Designing a minibinder for translation initiation factor IF-3

The target, bacterial IF-3: MPPRRRRSRYAPPEKERYRVNNRIRIKEVFLIGPEGRQVGVVPTAEALRMAQEAGLDLVEVAPQSRPPVCKILDYGRFKYEQKKKQSRSKSASSILKELRVRPKIDDHDLEIKIRKAREFLEAGHKVQITCLFRGREMVYQNLGRDVLMKVVEALADLARVERPPRMEGRRMNILLGRKSG

The starting binder, 68 residues long: GEEEEEEARETLRELLEEFGLPPEAAEKLPPQAVRAVMTLKRLAEFSDNPEEEKRSIKAYIEYALKQQ

Co-folded model of the target and the binder:
Amino acid sequence: MPPRRRRSRYAPPEKERYRVNNRIRIKEVFLIGPEGRQVGVVPTAEALRMAQEAGLDLVEVAPQSRPPVCKILDYGRFKYEQKKKQSRSKSASSILKELRVRPKIDDHDLEIKIRKAREFLEAGHKVQITCLFRGREMVYQNLGRDVLMKVVEALADLARVERPPRMEGRRMNILLGRKSG
Amino acid sequence: GEEEEEEARETLRELLEEFGLPPEAAEKLPPQAVRAVMTLKRLAEFSDNPEEEKRSIKAYIEYALKQQ
Repeated sequence: MPPRRRRSRYAPPEKERYRVNNRIRIKEVFLIGPEGRQVGVVPTAEALRMAQEAGLDLVEVAPQSRPPVCKILDYGRFKYEQKKKQSRSKSASSILKELRVRPKIDDHDLEIKIRKAREFLEAGHKVQITCLFRGREMVYQNLGRDVLMKVVEALADLARVERPPRMEGRRMNILLGRKSG
Repeated sequence: GEEEEEEARETLRELLEEFGLPPEAAEKLPPQAVRAVMTLKRLAEFSDNPEEEKRSIKAYIEYALKQQ
């Protein structure tokens, strides 16, 4: 018996981790239709028919949920866009690193974060520092801004601010990059 | 790990506030539902119709909360 005919046994891990179309064997799914249109819980056979009628694919995007969540989308386009986004990040020769802080972070923990940010910048990466505000912490926006400015000041010898501090929802973000010289 | 799960729940709290839902409901969802929301949020980045994607994420969250 020649076992070498077993396909994909030794293939490297793939980023394609979604079951698609007829590979979806579960009885019912929570379906999201084309372009994100809501459908709800339907039999898998119905979800498949809807995907075929739209000329698209049924993709099991969350298999661990009960029922599993499936989405109707162009899987080939999705893979292409995901691959292109990944390739663009690699071509930039730097990666965006994120460090998260709280507005009431103590000085010791802040120093650890600053040291990590310095390491990332020295390695040629960009660093986003995100101050997270949870619940009542929204009253501490001044503290959050002060924390971000402390990080900027501590890294001023090698970093420039590429995007200044900005509230986006419950987050205050700043983007740092390496100085050119 | 626990750090990634906490970050996911914080993101979920932000989504709940955006949707006009109580952010405390993030604690009511089981881990697999939280992961489903994060997957849906990531997939929405590739959509030409982000507002419809947001509505679908909200509908899934409401469904998942109702199942608790």

The target site combines strands (Phe30, Ile32, Gly36, Gln38, Val41, Val61, Ala62, Val69, Lys71), loops (Glu35, Gln64 to Pro67) and a helical stretch (Arg77 to Lys85). Binder positions 32 to 46 lie in helix 3, 48 and 49 in a loop, and 52 to 63 in helix 4. Replacements are always in the binder, and each contact names the binder residue first and its target partner second.

All structures and outcomes here come from computation, and none has been measured. Each round modifies the best design so far and is compared with it.

Round 1. Does E10K/N49H/Y60F improve predicted binding? Glu10, in helix 1, touches Leu132 and salt-bridges Arg134, Asn49 grazes Glu35, and Tyr60 contacts Phe30 and Val69 while hydrogen-bonding to Ser65. Result: Yes, predicted binding rises sharply, and all three replacements are kept. Lys10 has no stable partner, His49 rests against Glu35, and Phe60 retains the nonpolar contacts. Two polar bonds disappear, so contacts alone hardly explain the gain.

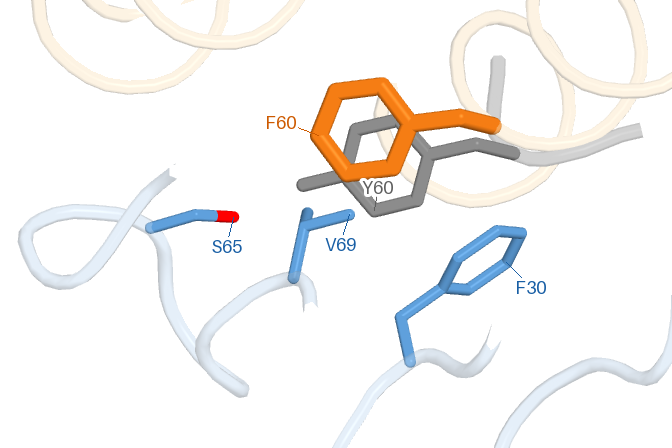
Y60F beside target Phe30, Ser65 and Val69, with the old side chain gray, the new one orange and the target blue. These views use one predicted model apiece and draw its polar contacts as dashes; the description keeps to bonds found in a majority of the models.

Round 2. Would Q32E/F46M/F60Y be expected to raise or lower binding? Gln32 touches Gln64, Phe46 lies against Glu81, Gln82 and Lys85, and Phe60 against Phe30 and Val69. Result: Lower it, most likely. Glu32 adds Ser65, Met46 only brushes the target helix, and Tyr60 regains its Ser65 bond, which may not repay the cost of shielding a hydroxyl from water.

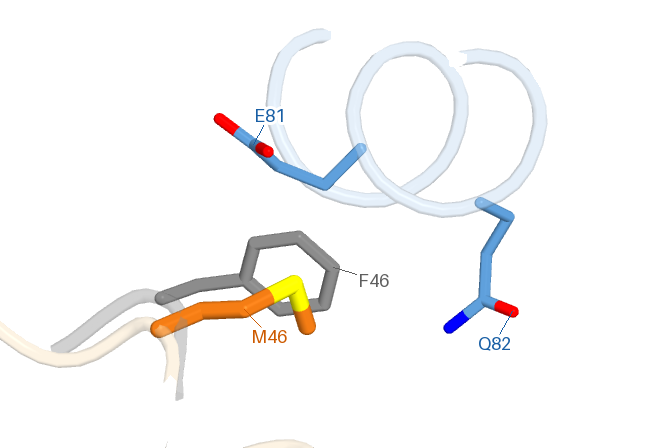
F46M near target Glu81 and Gln82.

Round 3. Would L40F/L43P/F46L loosen the modelled grip? Leu40 contacts Ile32 and Val69, Leu43 contacts Val61 and Phe78, and Phe46 meets the target helix. Result: Yes, the modelled grip loosens greatly. No reliable binding arrangement emerges. Proline may disrupt helix 3, and Phe40 may be too bulky.

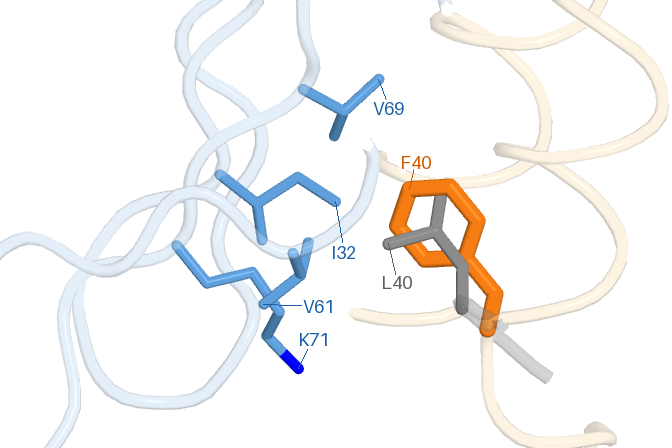
L40F overlaid on the earlier pose, near target Ile32, Val61, Val69 and Lys71.

Round 4. In what direction, if any, would A33Y/E53M/S56A move predicted binding? Ala33 lacks a stable partner, Glu53 touches Gly36 and salt-bridges Lys71, and Ser56 touches Ile32 and Gln38, hydrogen-bonding to the Gly36 and Gln38 backbone. Result: Upward in the prediction, and this becomes the best design so far. Tyr33 meets Ser65 and bonds to Arg66's backbone, Met53 spans Ile32, Gly36 and Lys71, and Ala56 still touches Ile32 and Gln38. Broader packing plausibly outweighs the lost polar bonds.

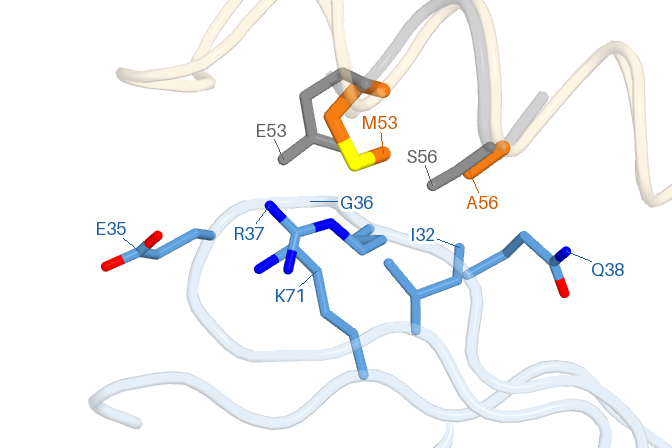
S56A and E53M near target Ile32, Gly36, Gln38 and Lys71.

Round 5. After Y33N/L43P/F46Y, is the binder predicted to bind more or less avidly? Tyr33 holds Ser65 and Arg66, Leu43 contacts Val61 and Phe78, and Phe46 contacts Gln82 and Lys85. Result: Much less avidly, the prediction suggests. The binder shifts, Asn33 keeps only the backbone bond, Tyr46 moves to Lys71, and Pro43 abandons leucine's partners. Proline again probably harms both helix and packing.

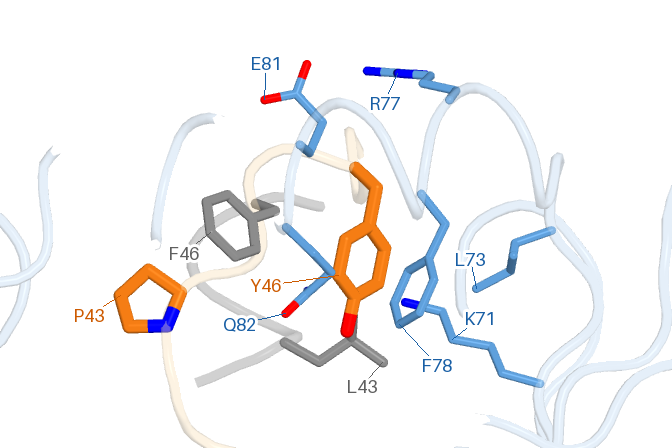
F46Y and L43P near target Lys71, Arg77 and Phe78.

Round 6. Does Q32G/F46M/E52N improve predicted binding? Gln32 now only grazes Gln64 and Ser65, Phe46 contacts Gln82 and Lys85, and Glu52 touches Gly36. Result: Yes, predicted binding goes up, and these replacements carry forward. Gly32 remains marginal, Met46 touches Lys85, and Asn52 adds a hydrogen bond to Glu35's backbone. Removing a negative charge near that glutamate may help. Met46 also appeared in round 2, so its own contribution is unclear.

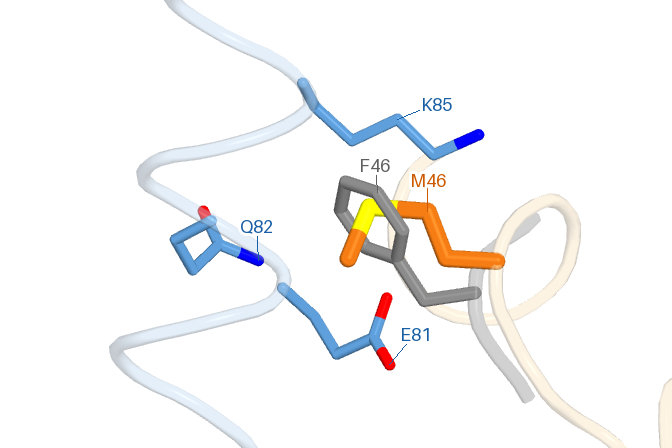
F46M beside target Glu81, Gln82 and Lys85.

Round 7. Would R35W/L43F/A56R be expected to raise or lower binding? Arg35 touches Gln64, Leu43 contacts Val61 and Phe78, and Ala56 sits against Ile32 and Gln38. Result: Lower it greatly, most likely. The binder lands elsewhere, with Trp35 on Arg160, Phe43 around Met149 and Met172, and Arg56 salt-bridging Asp146 and Glu153. The larger side chains probably do not fit the original site.

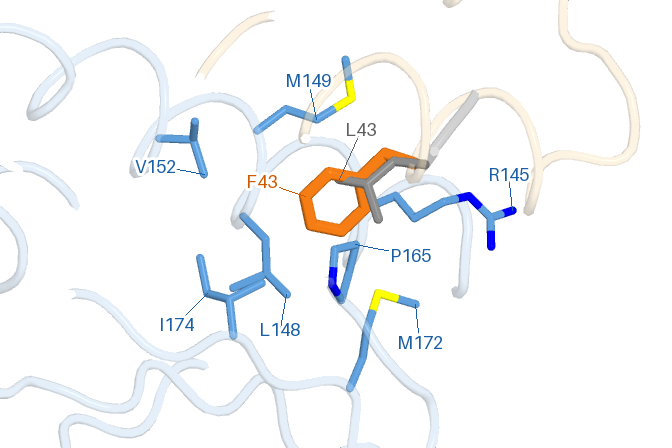
L43F among target Leu148, Met149, Met172 and Ile174.

Round 8. Would A36P/A59K/F60L loosen the modelled grip? Ala36 skims Ala62, Gln64 and Ser65, Ala59 skims Phe30 and Gln38, and Phe60 contacts Phe30, Ser65 and Val69. Result: Yes, the modelled grip loosens markedly. Pro36 presses closer, Lys59 reaches Val39, and Leu60 keeps Phe30 and Val69, but the binder shifts and Met53 leaves Ile32 and Gly36. A helical proline and the lost aromatic ring are both plausible causes.

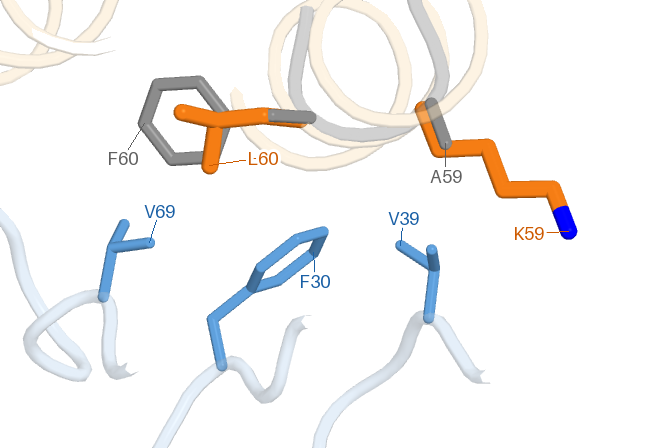
F60L and A59K near target Phe30, Val39 and Val69.

Round 9. In what direction, if any, would Y33A/M53H/Y63Q move predicted binding? Tyr33 holds Ser65 and Arg66, Met53 spans Ile32, Gly36 and Lys71, and Tyr63 covers Phe30, Val41 and Pro67. Result: Steeply downward in the prediction. Ala33 loses Arg66, His53 bonds to Lys71 but loses Ile32, and Gln63 loses Pro67. Reduced nonpolar coverage is the likely cost.

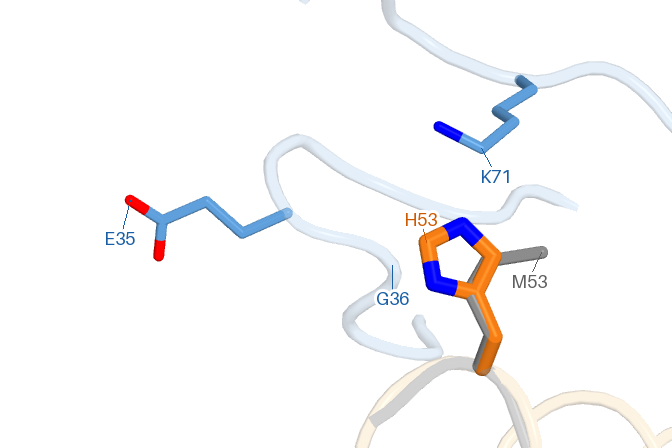
M53H near target Glu35, Gly36 and Lys71.

Round 10. After Y33E/N52E/F60R, is the binder predicted to bind more or less avidly? Tyr33 bonds to Arg66's backbone, Asn52 bonds to Glu35's, and Phe60 contacts Phe30, Ser65 and Val69. Result: Far less avidly, by prediction. Glu33 preserves tyrosine's contacts, Glu52 loses its bond, and Arg60 bonds to the Arg66 and Pro67 backbone. Placing a charge against nonpolar Phe30 and Val69 probably costs more than those bonds return.

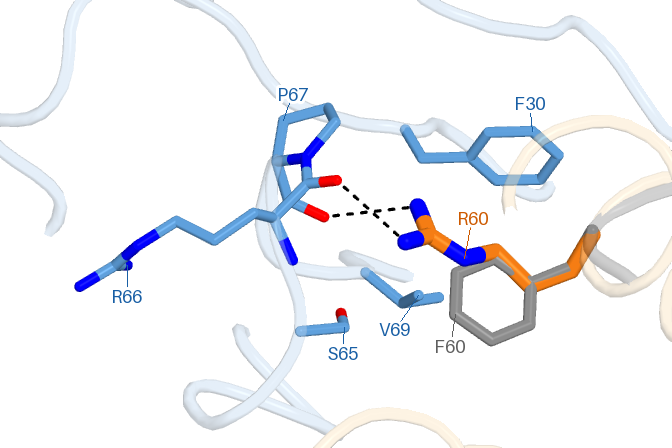
F60R near target Phe30, Arg66, Pro67 and Val69.

Round 11. Does Y33F/M46R/Y63Q improve predicted binding? Tyr33 holds Ser65 and Arg66, Met46 touches Lys85, and Tyr63 covers Phe30, Val41 and Pro67. Result: No, predicted binding is much worse. No dependable complex is modelled, so reasons are speculative: Arg46 may repel Lys85, and Gln63 again removes an aromatic ring.

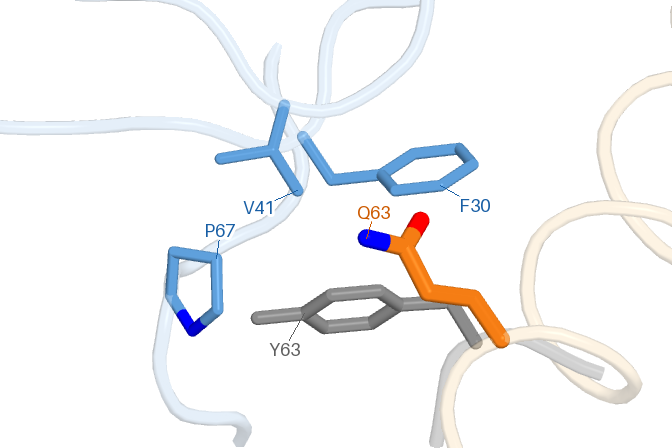
Y63Q overlaid on the earlier pose, near target Phe30, Val41 and Pro67.

Round 12. Would G32T/T39S/Y63I be expected to raise or lower binding? Gly32 grazes Gln64 and Ser65, Thr39 touches Ala62, and Tyr63 covers Phe30, Val41 and Pro67. Result: Lower it, most likely. Thr32 meets Gln64, but Ser39 loses Ala62 and Ile63 keeps only Phe30. Being nonpolar seems insufficient at 63 without tyrosine's reach.

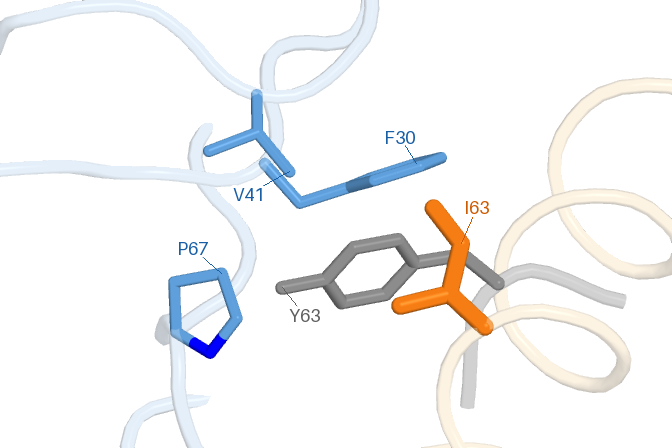
Y63I near target Phe30, Val41 and Pro67.

Round 13. Would A36L/L43D/D48E loosen the modelled grip? Ala36 skims Ala62, Gln64 and Ser65, Leu43 contacts Val61 and Phe78, and Asp48 salt-bridges Arg77. Result: Yes, the modelled grip loosens severely. The binder docks differently, with Leu36 on Val61 and Val69, Asp43 paired with Lys71, and Glu48 making a backbone hydrogen bond with Glu35. Aspartate probably cannot occupy leucine's nonpolar seat.

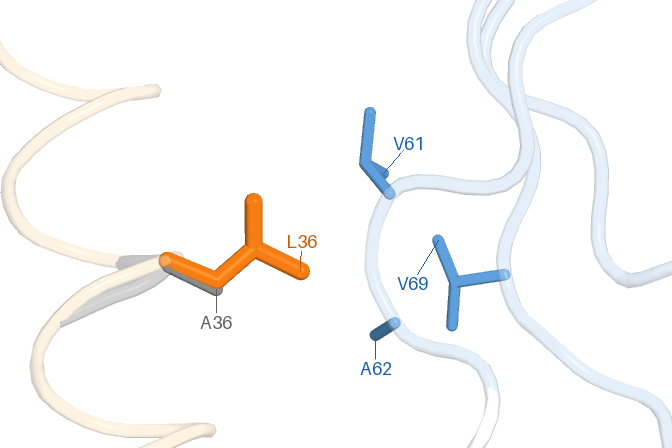
A36L near target Val61, Ala62 and Val69.

Round 14. In what direction, if any, would A36T/M53E/F60Y move predicted binding? Ala36 skims Ala62, Gln64 and Ser65, Met53 spans Ile32, Gly36 and Lys71, and Phe60 contacts Phe30, Ser65 and Val69. Result: Downward in the prediction. The binder shifts, Thr36 and Tyr60 bond to Ser65, and Glu53 salt-bridges Lys71 without methionine's packing. Added polar bonds again seem not to compensate.

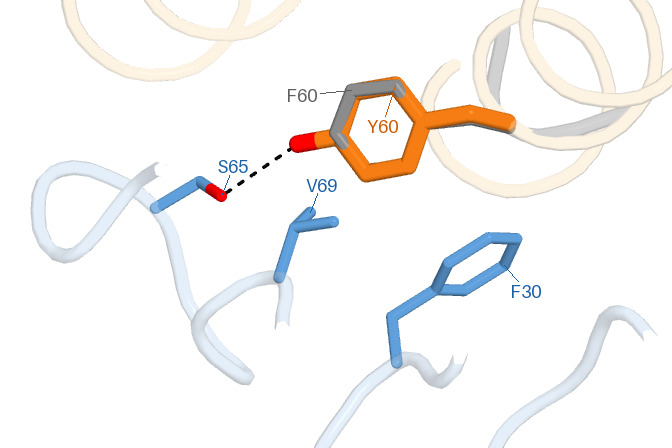
F60Y beside target Phe30, Ser65 and Val69.

Round 15. After T39N/H49N/A56M, is the binder predicted to bind more or less avidly? Thr39 touches Ala62, His49 touches Glu35, and Ala56 sits against Ile32 and Gln38. Result: Much less avidly, the model suggests. Asn39 bonds to Gln64, Asn49 loses its partner, and Met56 contacts Ile32 and Val39. Leu40 and Met53 both lose Ile32, perhaps crowded out by the longer side chain at 56.

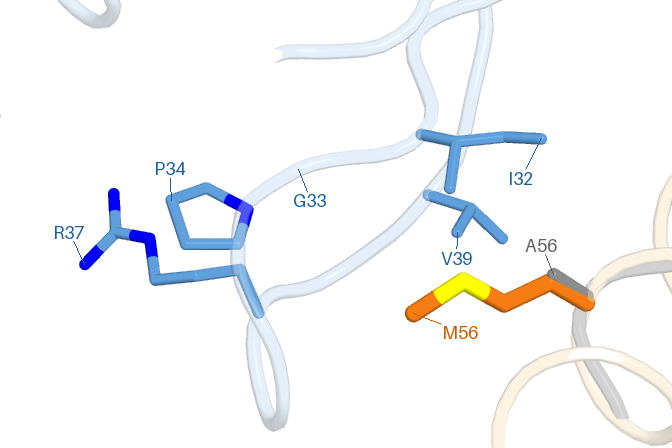
A56M near target Ile32, Arg37 and Val39.

Round 16. Does R35Q/A36Q/L40V improve predicted binding? Arg35 touches Gln64, Ala36 skims Ala62, Gln64 and Ser65, and Leu40 contacts Ile32 and Val69. Result: No, predicted binding falls sharply. No trustworthy placement is found. Gln36 may crowd the target loop, while the shorter Val40 may underfill its space.

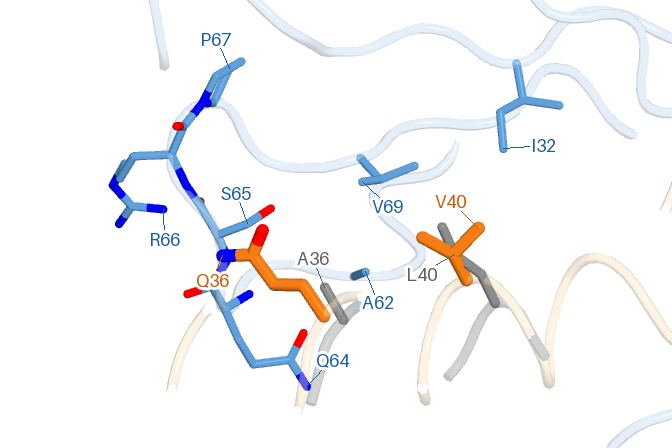
A36Q and L40V overlaid on the earlier pose, near target Ile32, Ala62, Ser65 and Val69.

Round 17. Would G32N/D48K/A59L be expected to raise or lower binding? Gly32 grazes Gln64 and Ser65, Asp48 salt-bridges Arg77, and Ala59 skims Phe30 and Gln38. Result: Neither; predicted binding stays about the same, and the replacements are not kept. Asn32 bonds to Gln64's backbone, Leu59 reaches Val39, and Lys48 puts a like charge near Arg77. These positions may be tolerant, or gains and losses may cancel.

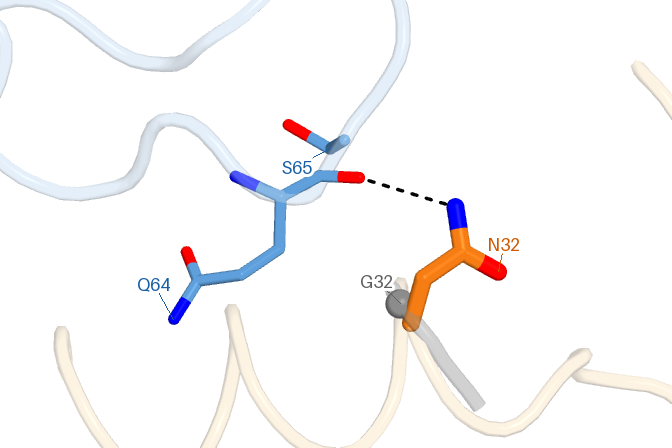
G32N beside target Gln64 and Ser65.

The best design overall comes from round 6 and is predicted to bind far better than the start, with a confidently modelled interface: GEEEEEEARKTLRELLEEFGLPPEAAEKLPPGYVRAVMTLKRLAEMSDHPENMKRAIKAFIEYALKQQ

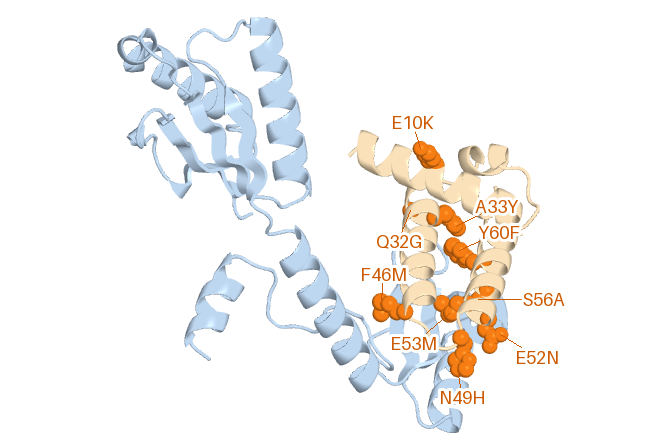
The final complex, with the target pale blue, the binder pale orange and side chains that differ from the start as orange spheres.

Because replacements always come in threes, lessons about single positions remain inferences. The predictions favor a largely nonpolar face on binder helices 3 and 4: Leu40 against Ile32 and Val69, Leu43 against Val61 and Phe78, and Met53 across Ile32, Gly36 and Lys71. They favor aromatic rings at Phe60 and Tyr63, both over Phe30, and at Tyr33, beside Ser65 and Arg66. Small side chains suit binder positions 36 and 56, and Thr39 fits against Ala62. At the rim, His49 and Asn52 engage Glu35, while Asp48's salt bridge to Arg77 may be dispensable.

The predictions disfavor proline within helix 3, bulk at 36 or 56, charge at 43 or 60, and trading nonpolar packing for extra hydrogen bonds or salt bridges.